A binder that lies against exposed helices has to cover nonpolar side chains while accommodating the charged ones beside them, since burying the first releases ordered water but burying the second can be costly. The target here, a four-helix bundle protein from an Acidobacteriota bacterium, offers such a mixed surface to a 71-residue minibinder. Every structure and outcome below is computed, and none is measured.

Target sequence: MLVLPGMEDEKDGPPERPAAFEDGQDIRDRAFEFACRVVKFCQQLSNAGGVGRLMVPQLLDCSLSFATMLEEARSAESDADFISKCCISLKECRESWTRLRVCNRCMIGPSQEASELVQEGNELIAIVTTIIKNKRKNVAAKPAAKKAERLVRRAKSARPPKREYEFQIPNS

Starting binder: ADERDIDSSDKRRKFRRKAFLSFARFMKNHFKSNGKPDKAKEMIKLLGKIMFGDKNPEREDEFEKEFMKEI

The two are predicted to dock like this:
């Protein structure tokens, strides 16, 4: 299950040092929790009206897309598909982070929550960026192994030389 | 690369709409499985209101009806 107990009653503990980081808490759980906090933040924006309400659809869309696409990356069909989904997720996370920075800077919505969401978003961006970087390194190592396997397979399949004996001269 | 999800703004918008619905379902099921059906209802109403209620009240109603089932 992605969500932690107590998500409703209180904000998560300090995002920088939670036990979840020590336990190898799944980044997808953090992303889900982040998205839930953005939903609550958007409720405050909507209730207040004005410019904050106008920001809600886009902020909500990108925050929820970030979490959902990161979950879908878990079921990627290939390494390339995983990287693609994580890259899409990262773009959504950066957009969410940027919009939250506007809210924080312009005092739109609850100031403390905006500040905390900006901090958490920044950390999530760093984590997903590292996941993509590491995955790309692993994928780069695979083509050399796969190329070698294909060359061996081609050699076995295309064994007949098409070349004639151009320098074949019998001693007669 | 999966070009259908990356290179089109129409595809991105369609994708975001699917992601919103998937998130709503996941959130609903999360609260239900934790013995908090009233919270699931509250969050569904909240999502519908803040996403659709301003400009698309018919879509808000459809969203709530669909996701309130089986709570």
């Amino acid at each position: 299950m992605l969500v932690l107990p107590g998500m409703e009653d209180e904000k998560d503990g300090p995002p920088e040092r939670p036990a979840a980081f020590e336990d190898g808490q799944d980044i997808r759980d953090r992303a889900f929790e982040f998205a839930c906090r953005v939903v609550k933040f958007c409720q405050q924006l909507s209730n207040a009206g004005g410019v904050g309400r106008l920001m809600v659809p886009q902020l909500l869309d990108c925050s929820l897309s970030f979490a959902t696409m990161l979950e879908e990356a878990r079921s990627a069909e290939s390494d390339a598909d995983f990287i693609s989904k994580c890259c899409i997720s990262l773009k959504e996370c950066r957009e969410s982070w940027t919009r939250l920075r506007v809210c924080n800077r312009c005092m739109i919505g609850p100031s403390q929550e905006a500040s905390e969401l900006v901090q958490e978003g920044n950390e999530l961006i760093a984590i997903v960026t590292t996941i993509i970087k590491n995955k790309r390194k692993n994928v780069a190592a695979k083509p050399a192994a796969k190329k070698a396997e294909r060359l061996v397979r081609r050699a076995k399949s295309a064994r007949p030389p098409k070349r004639e004996y151009e320098f074949q001269i019998p001693n007669s | 690369a999966d070009e259908r999800d990356i290179d089109s703004s129409d595809k991105r918008r369609k994708f975001r709409r699917k992601a919103f619905l998937s998130f709503a379902r996941f959130m609903k099921n999360h609260f239900k499985s934790n013995g908090k059906p009233d919270k699931a209802k509250e969050m569904i109403k909240l999502l519908g209101k803040i996403m659709f209620g301003d400009k698309n009240p018919e879509r808000e109603d459809e969203f709530e009806k669909e996701f309130m089932k089986e709570i």

Initially, the binder's first helix sets A19, F20, F23 and F26 against a target surface that includes F32, C36, L64 and T68. Its second helix sets M43, L46, L47 and I50 against target V39, Q43, V56 and L60. Each mutant is made from the current lead, at first the starting binder, and compared with it.

The M43L mutant is predicted to bind worse and is dropped. Binder M43 rests on target V39 and K40, whereas the leucine version cannot be placed reliably on the target. Both residues are nonpolar, so methionine's longer, unbranched chain may be what suits this spot.

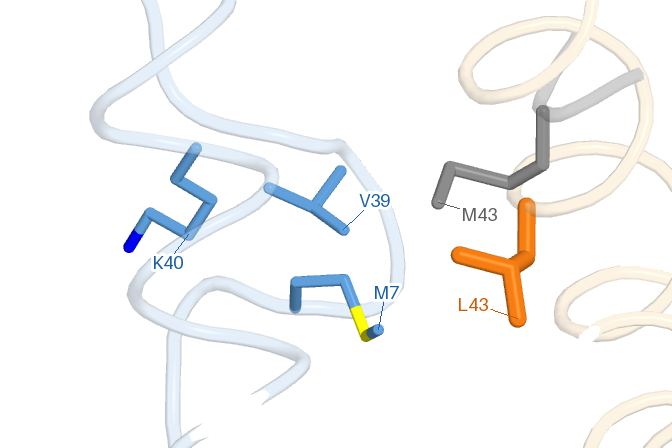
M43L near target M7, V39 and K40, with the old side chain gray, the new one orange and target residues blue. In every panel, a dashed line is a polar contact in that particular model; the description keeps to bonds found in a majority of the models.

The modeled complex suggests that L46D loosens binding, so the lead stands. Binder L46 covers target V39 and Q43, and with aspartate the binding arrangement becomes uncertain. A short, charged side chain is probably a poor cover for valine.

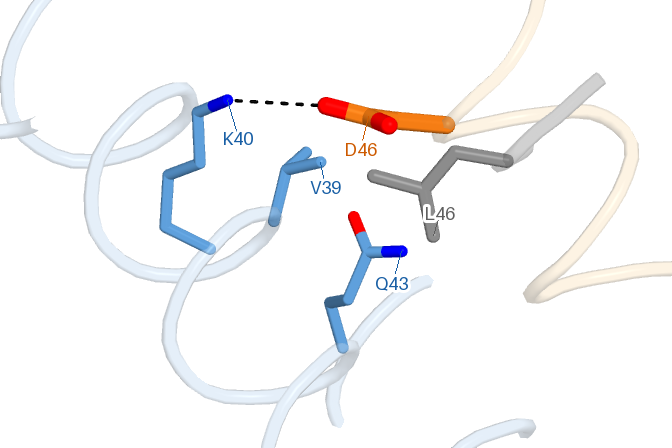
L46D beside target V39, K40 and Q43.

For L46H, predicted binding is lower, and leucine stays. Histidine likewise yields no dependable complex. Together with aspartate, it suggests that polar groups are unwelcome against target V39.

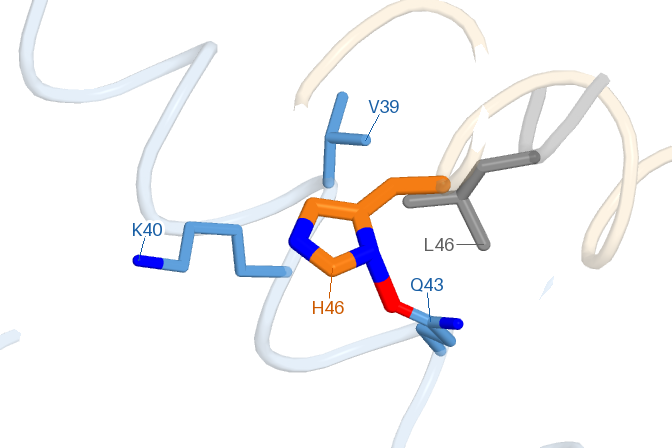
L46H beside target V39, K40 and Q43.

The K39Y mutant is expected to bind worse and is set aside. Binder K39 lies near target K40, so removing its positive charge might seem helpful. Yet the tyrosine version has no well-defined placement, a result that this contact does not explain.

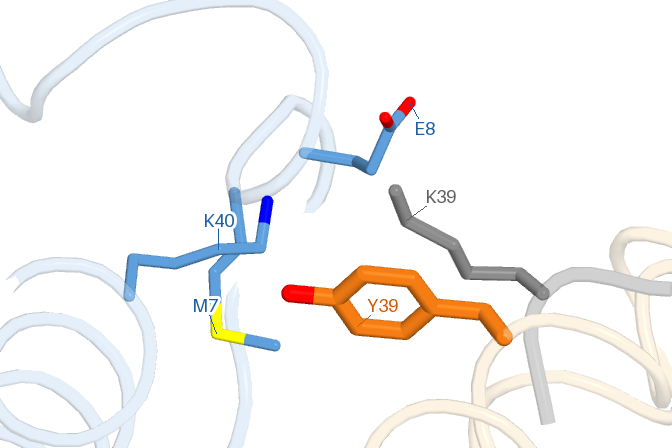
K39Y, laid onto the earlier design's pose, near target M7, E8 and K40.

Modeling suggests that I50L tightens binding greatly, and this mutant becomes the lead. Isoleucine touches target V56 and L60; leucine retains both and reaches C42. The binder also shifts, bringing its M51 against target D61. Moving the branch one carbon farther from the backbone apparently gives a better fit in this nonpolar patch.

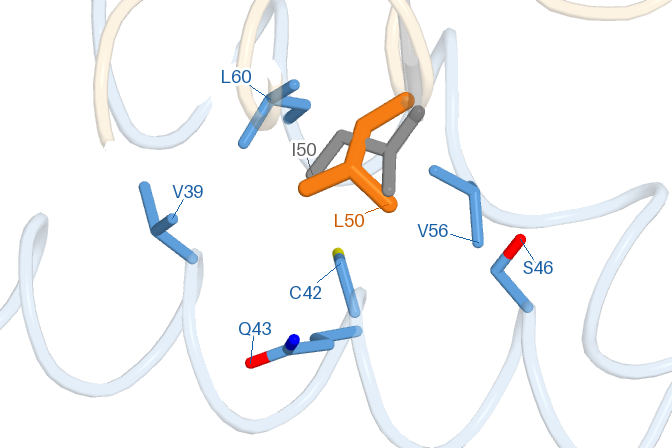
I50L among target V39, C42, Q43, S46, V56 and L60.

For H30R, computed binding is higher, and the replacement is carried forward. Histidine has no lasting contact, but arginine lies against target D29 and F32 and forms a salt bridge with D29. Its long stem and charged tip seem well suited to an aromatic ring beside an acid. Elsewhere, binder M43 gains contact with target V39, while binder F15 leaves target S65, I88 and E92.

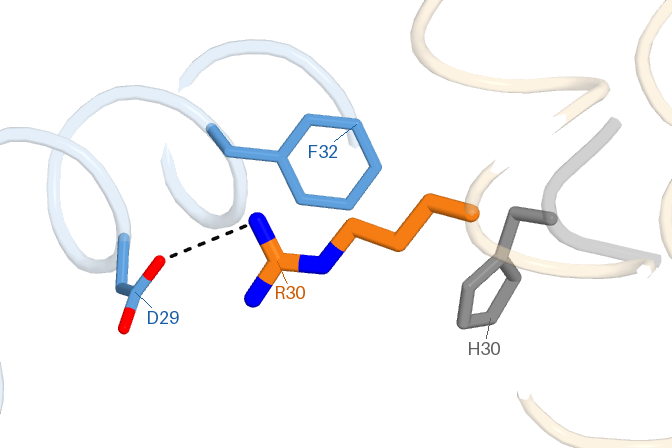
H30R beside target D29 and F32.

The A19V mutant is predicted to bind worse and is discarded. Alanine touches target S65 and T68, with a backbone hydrogen bond to T68. Valine adds target L64 but lacks that bond. The loss may contribute, although new contacts elsewhere, including a hydrogen bond from binder S22 to target E72, leave the cause unclear.

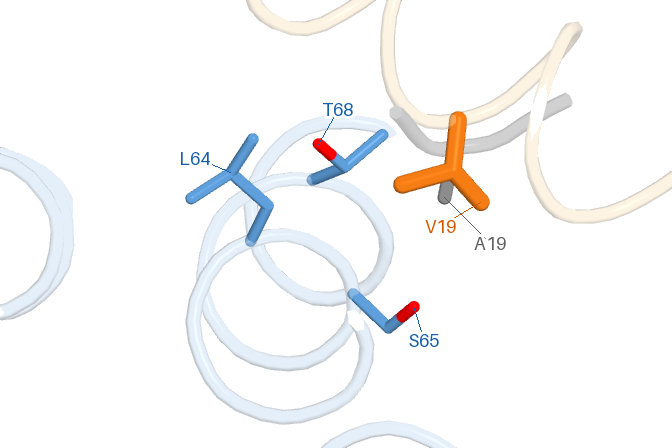
A19V against target L64, S65 and T68.

The modeled complex suggests that K28R, L46I and F67M together tighten binding, and all three enter the lead. Binder I46 keeps leucine's contacts with target V39 and Q43 and adds K40, while binder M51 loses target L60. Positions 28 and 67 have no persistent target contact before or after. A nonpolar residue at 46 agrees with the earlier mutants, but the gain cannot be assigned to any one replacement.

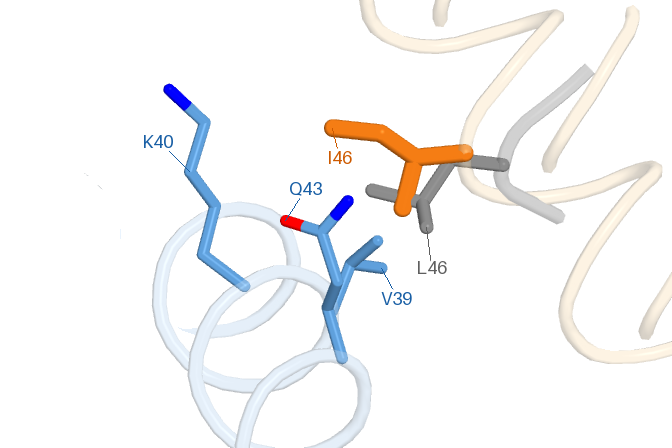
L46I beside target V39, K40 and Q43.

For K14L, F20Y and L50E combined, predicted binding is lower, and none is retained. Position 14 stays clear of the target. Binder F20 only grazes target L64, whereas tyrosine contacts L60, D61 and L64. Glutamate at 50 keeps target L60, trades C42 for V56 and hydrogen-bonds to S46. Placing a charge among nonpolar residues could outweigh the new contacts, though this mutant cannot separate the effects.

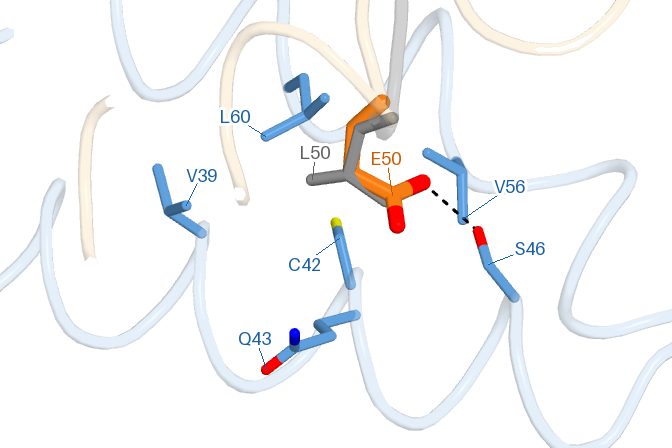
L50E among target V39, C42, Q43, S46, V56 and L60.

The L50I mutant is expected to bind worse, so leucine remains. Restoring isoleucine keeps target C42 but exchanges L60 for Q43, and a new salt bridge from binder R16 to target D61 does not make up the difference. Leucine has now beaten its isomer in two backgrounds, which points to shape, perhaps the ability to reach C42 and L60 at once.

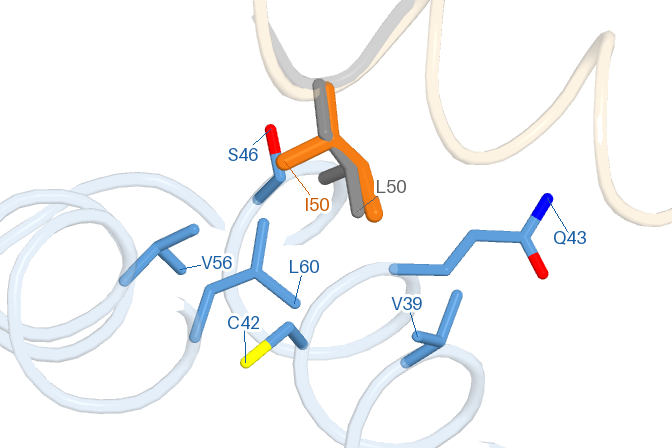
L50I among target V39, C42, Q43, S46, V56 and L60.

Modeling suggests that A19I tightens binding, and it joins the lead. By this stage alanine touches only target S65, while isoleucine spans L64, S65 and T68; binder R30 gives up a salt bridge with target E71. Valine reached the same residues and fared worse, so those contacts alone are no explanation. Isoleucine's extra carbon may fill the space better, or the background may matter, since alanine here has no hydrogen bond to lose.

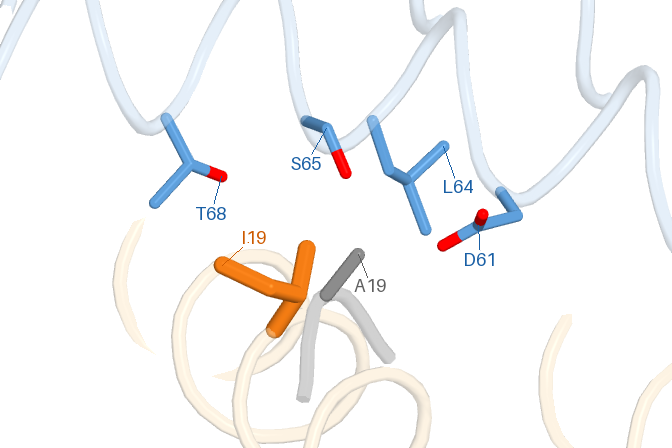
A19I near target D61, L64, S65 and T68.

For L47P, computed binding is much lower, and the lead is unchanged. Binder L47 rests on target V39, but the proline mutant finds no convincing position on the target. Proline lacks the backbone NH needed for helical hydrogen bonding and probably distorts the second helix.

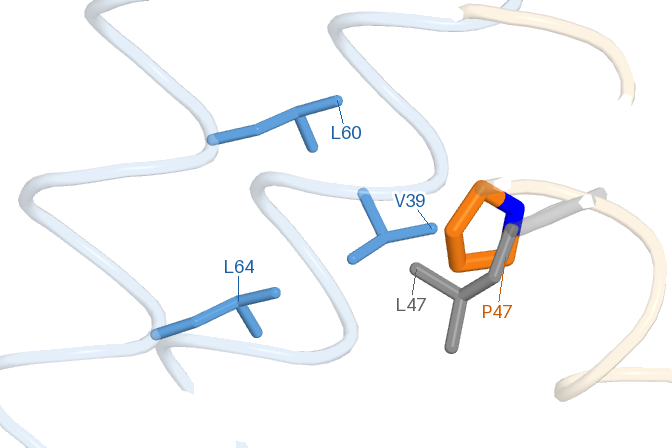
L47P near target V39, L60 and L64.

The F31I mutant is predicted to bind far worse and is dropped. The ring of binder F31 lies on target F32 and C36, and isoleucine holds neither. Binder F23 also moves from target A67 to T68, while binder K39 pairs with target E33. The shorter side chain seems unable to replace the ring's reach and broad face.

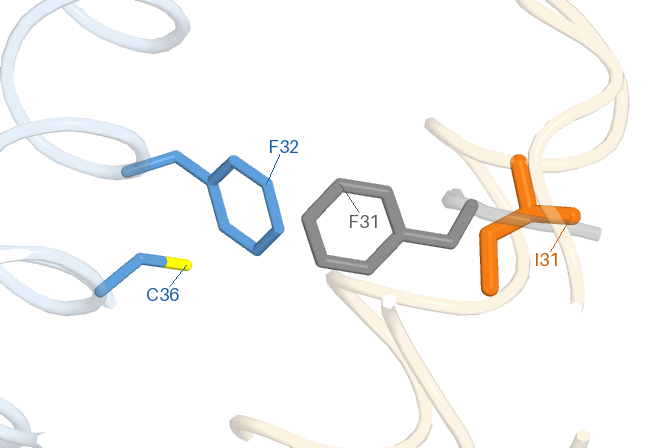
F31I beside target F32 and C36.

The modeled complex suggests that M27A leaves binding about the same, and it is not adopted. Both methionine and alanine touch target F32, so the rest of the methionine chain apparently adds little.

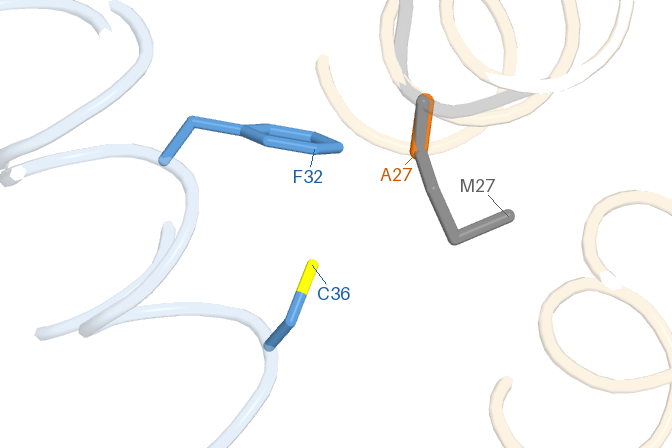
M27A beside target F32 and C36.

For I6E, predicted binding is steady, and the lead keeps isoleucine. Neither residue makes a regular target contact, which probably explains why the new charge matters so little.

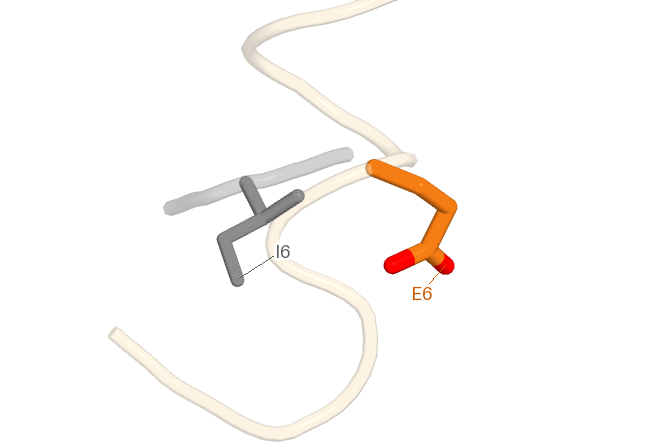
I6E, with no target residue close enough to be drawn.

The F26Q mutant shows no clear predicted gain or loss and is not kept. Phenylalanine rests on target F32 and E71, which glutamine merely brushes. Binder F31 also loses target F32, but binder R30 regains its salt bridge with target E71, possibly offsetting the reduced packing.

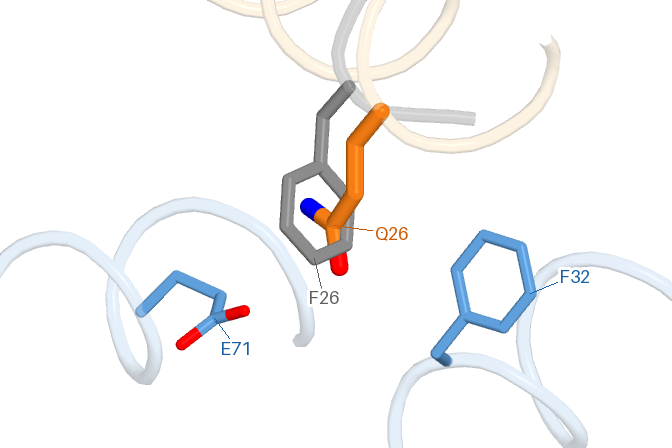
F26Q beside target F32 and E71.

Modeling suggests that K39I loosens binding greatly, so lysine stays. Isoleucine removes the like-charge pairing with target K40 but makes no stable contact of its own. Binder E42 loses its salt bridge with K40, and binder F23 and F31 lose target A67 and C36 respectively, despite gains at binder S22 and L47. As tyrosine also fared worse, lysine may help position its neighbors, though the contacts do not show how.

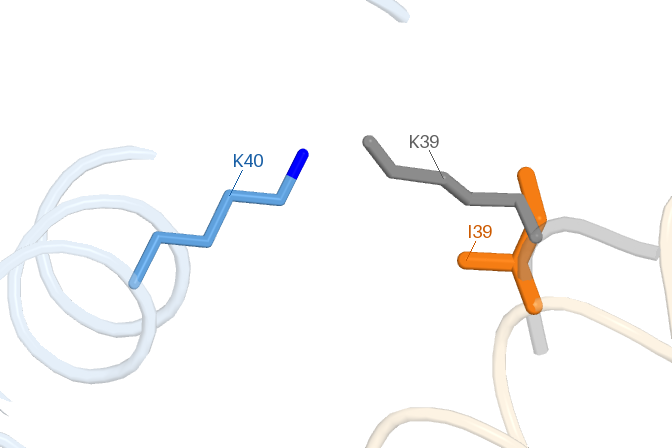
K39I near target K40.

For D10P, computed binding is essentially unchanged, and it is not carried forward. Neither residue holds on to the target, although binder R12 gains a salt bridge with target D61. Proline is presumably easier to tolerate here than at 47 because this part of the helix lies outside the interface.

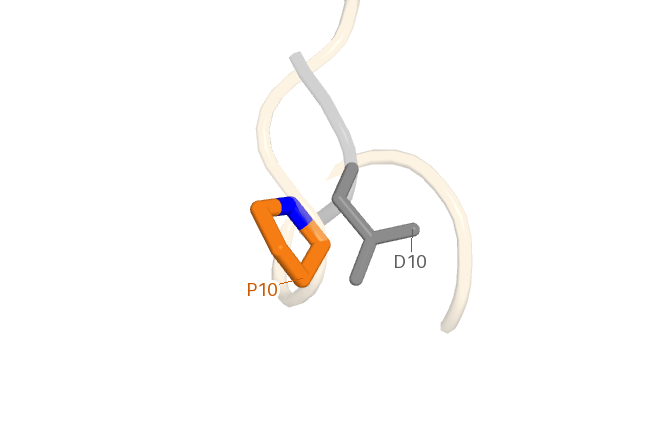
D10P, with no target residue close enough to be drawn.

The best design overall carries A19I, K28R, H30R, L46I, I50L and F67M. It is predicted to bind far better than the starting binder, with a confidently modeled interface.

Final binder: ADERDIDSSDKRRKFRRKIFLSFARFMRNRFKSNGKPDKAKEMIKILGKLMFGDKNPEREDEFEKEMMKEI

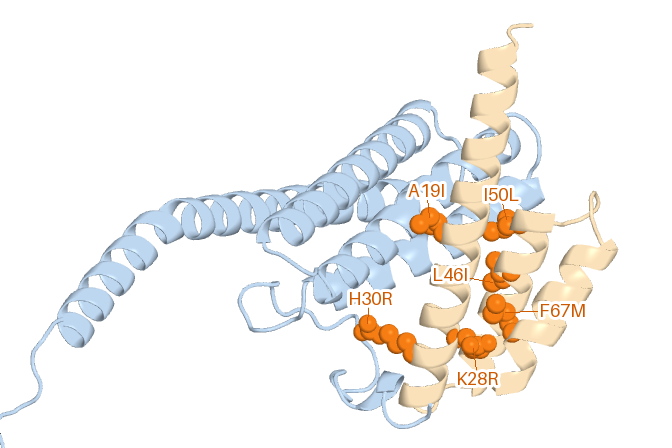
The whole final complex, with the target pale blue, the binder pale orange and side chains that differ from the start as orange spheres.

For this target, the predictions favor two helices with closely fitted nonpolar faces. On the binder's first helix, they favor isoleucine at 19 against target L64, S65 and T68, phenylalanine at 31 against F32 and C36, and arginine at 30 to pair with D29. Binder F23 sits centrally on target F32, A35, L64 and A67, though it is never varied. On the second helix, they favor methionine at 43 and aliphatic residues at 46 and 47 around target V39, with leucine at 50 against C42 and L60. Lysine is preferred at 39 despite nearby target K40, which pairs with binder E42.

Binder positions 6, 10, 26 and 27 tolerate the replacements tried. The predictions argue against polar residues at 46, proline at 47, leucine at 43, isoleucine at 31 or 50, and tyrosine or isoleucine at 39. Valine at 19 is also disfavored in the background tested. A nonpolar side chain alone appears insufficient on this surface, where length and branching also shape the predicted binding.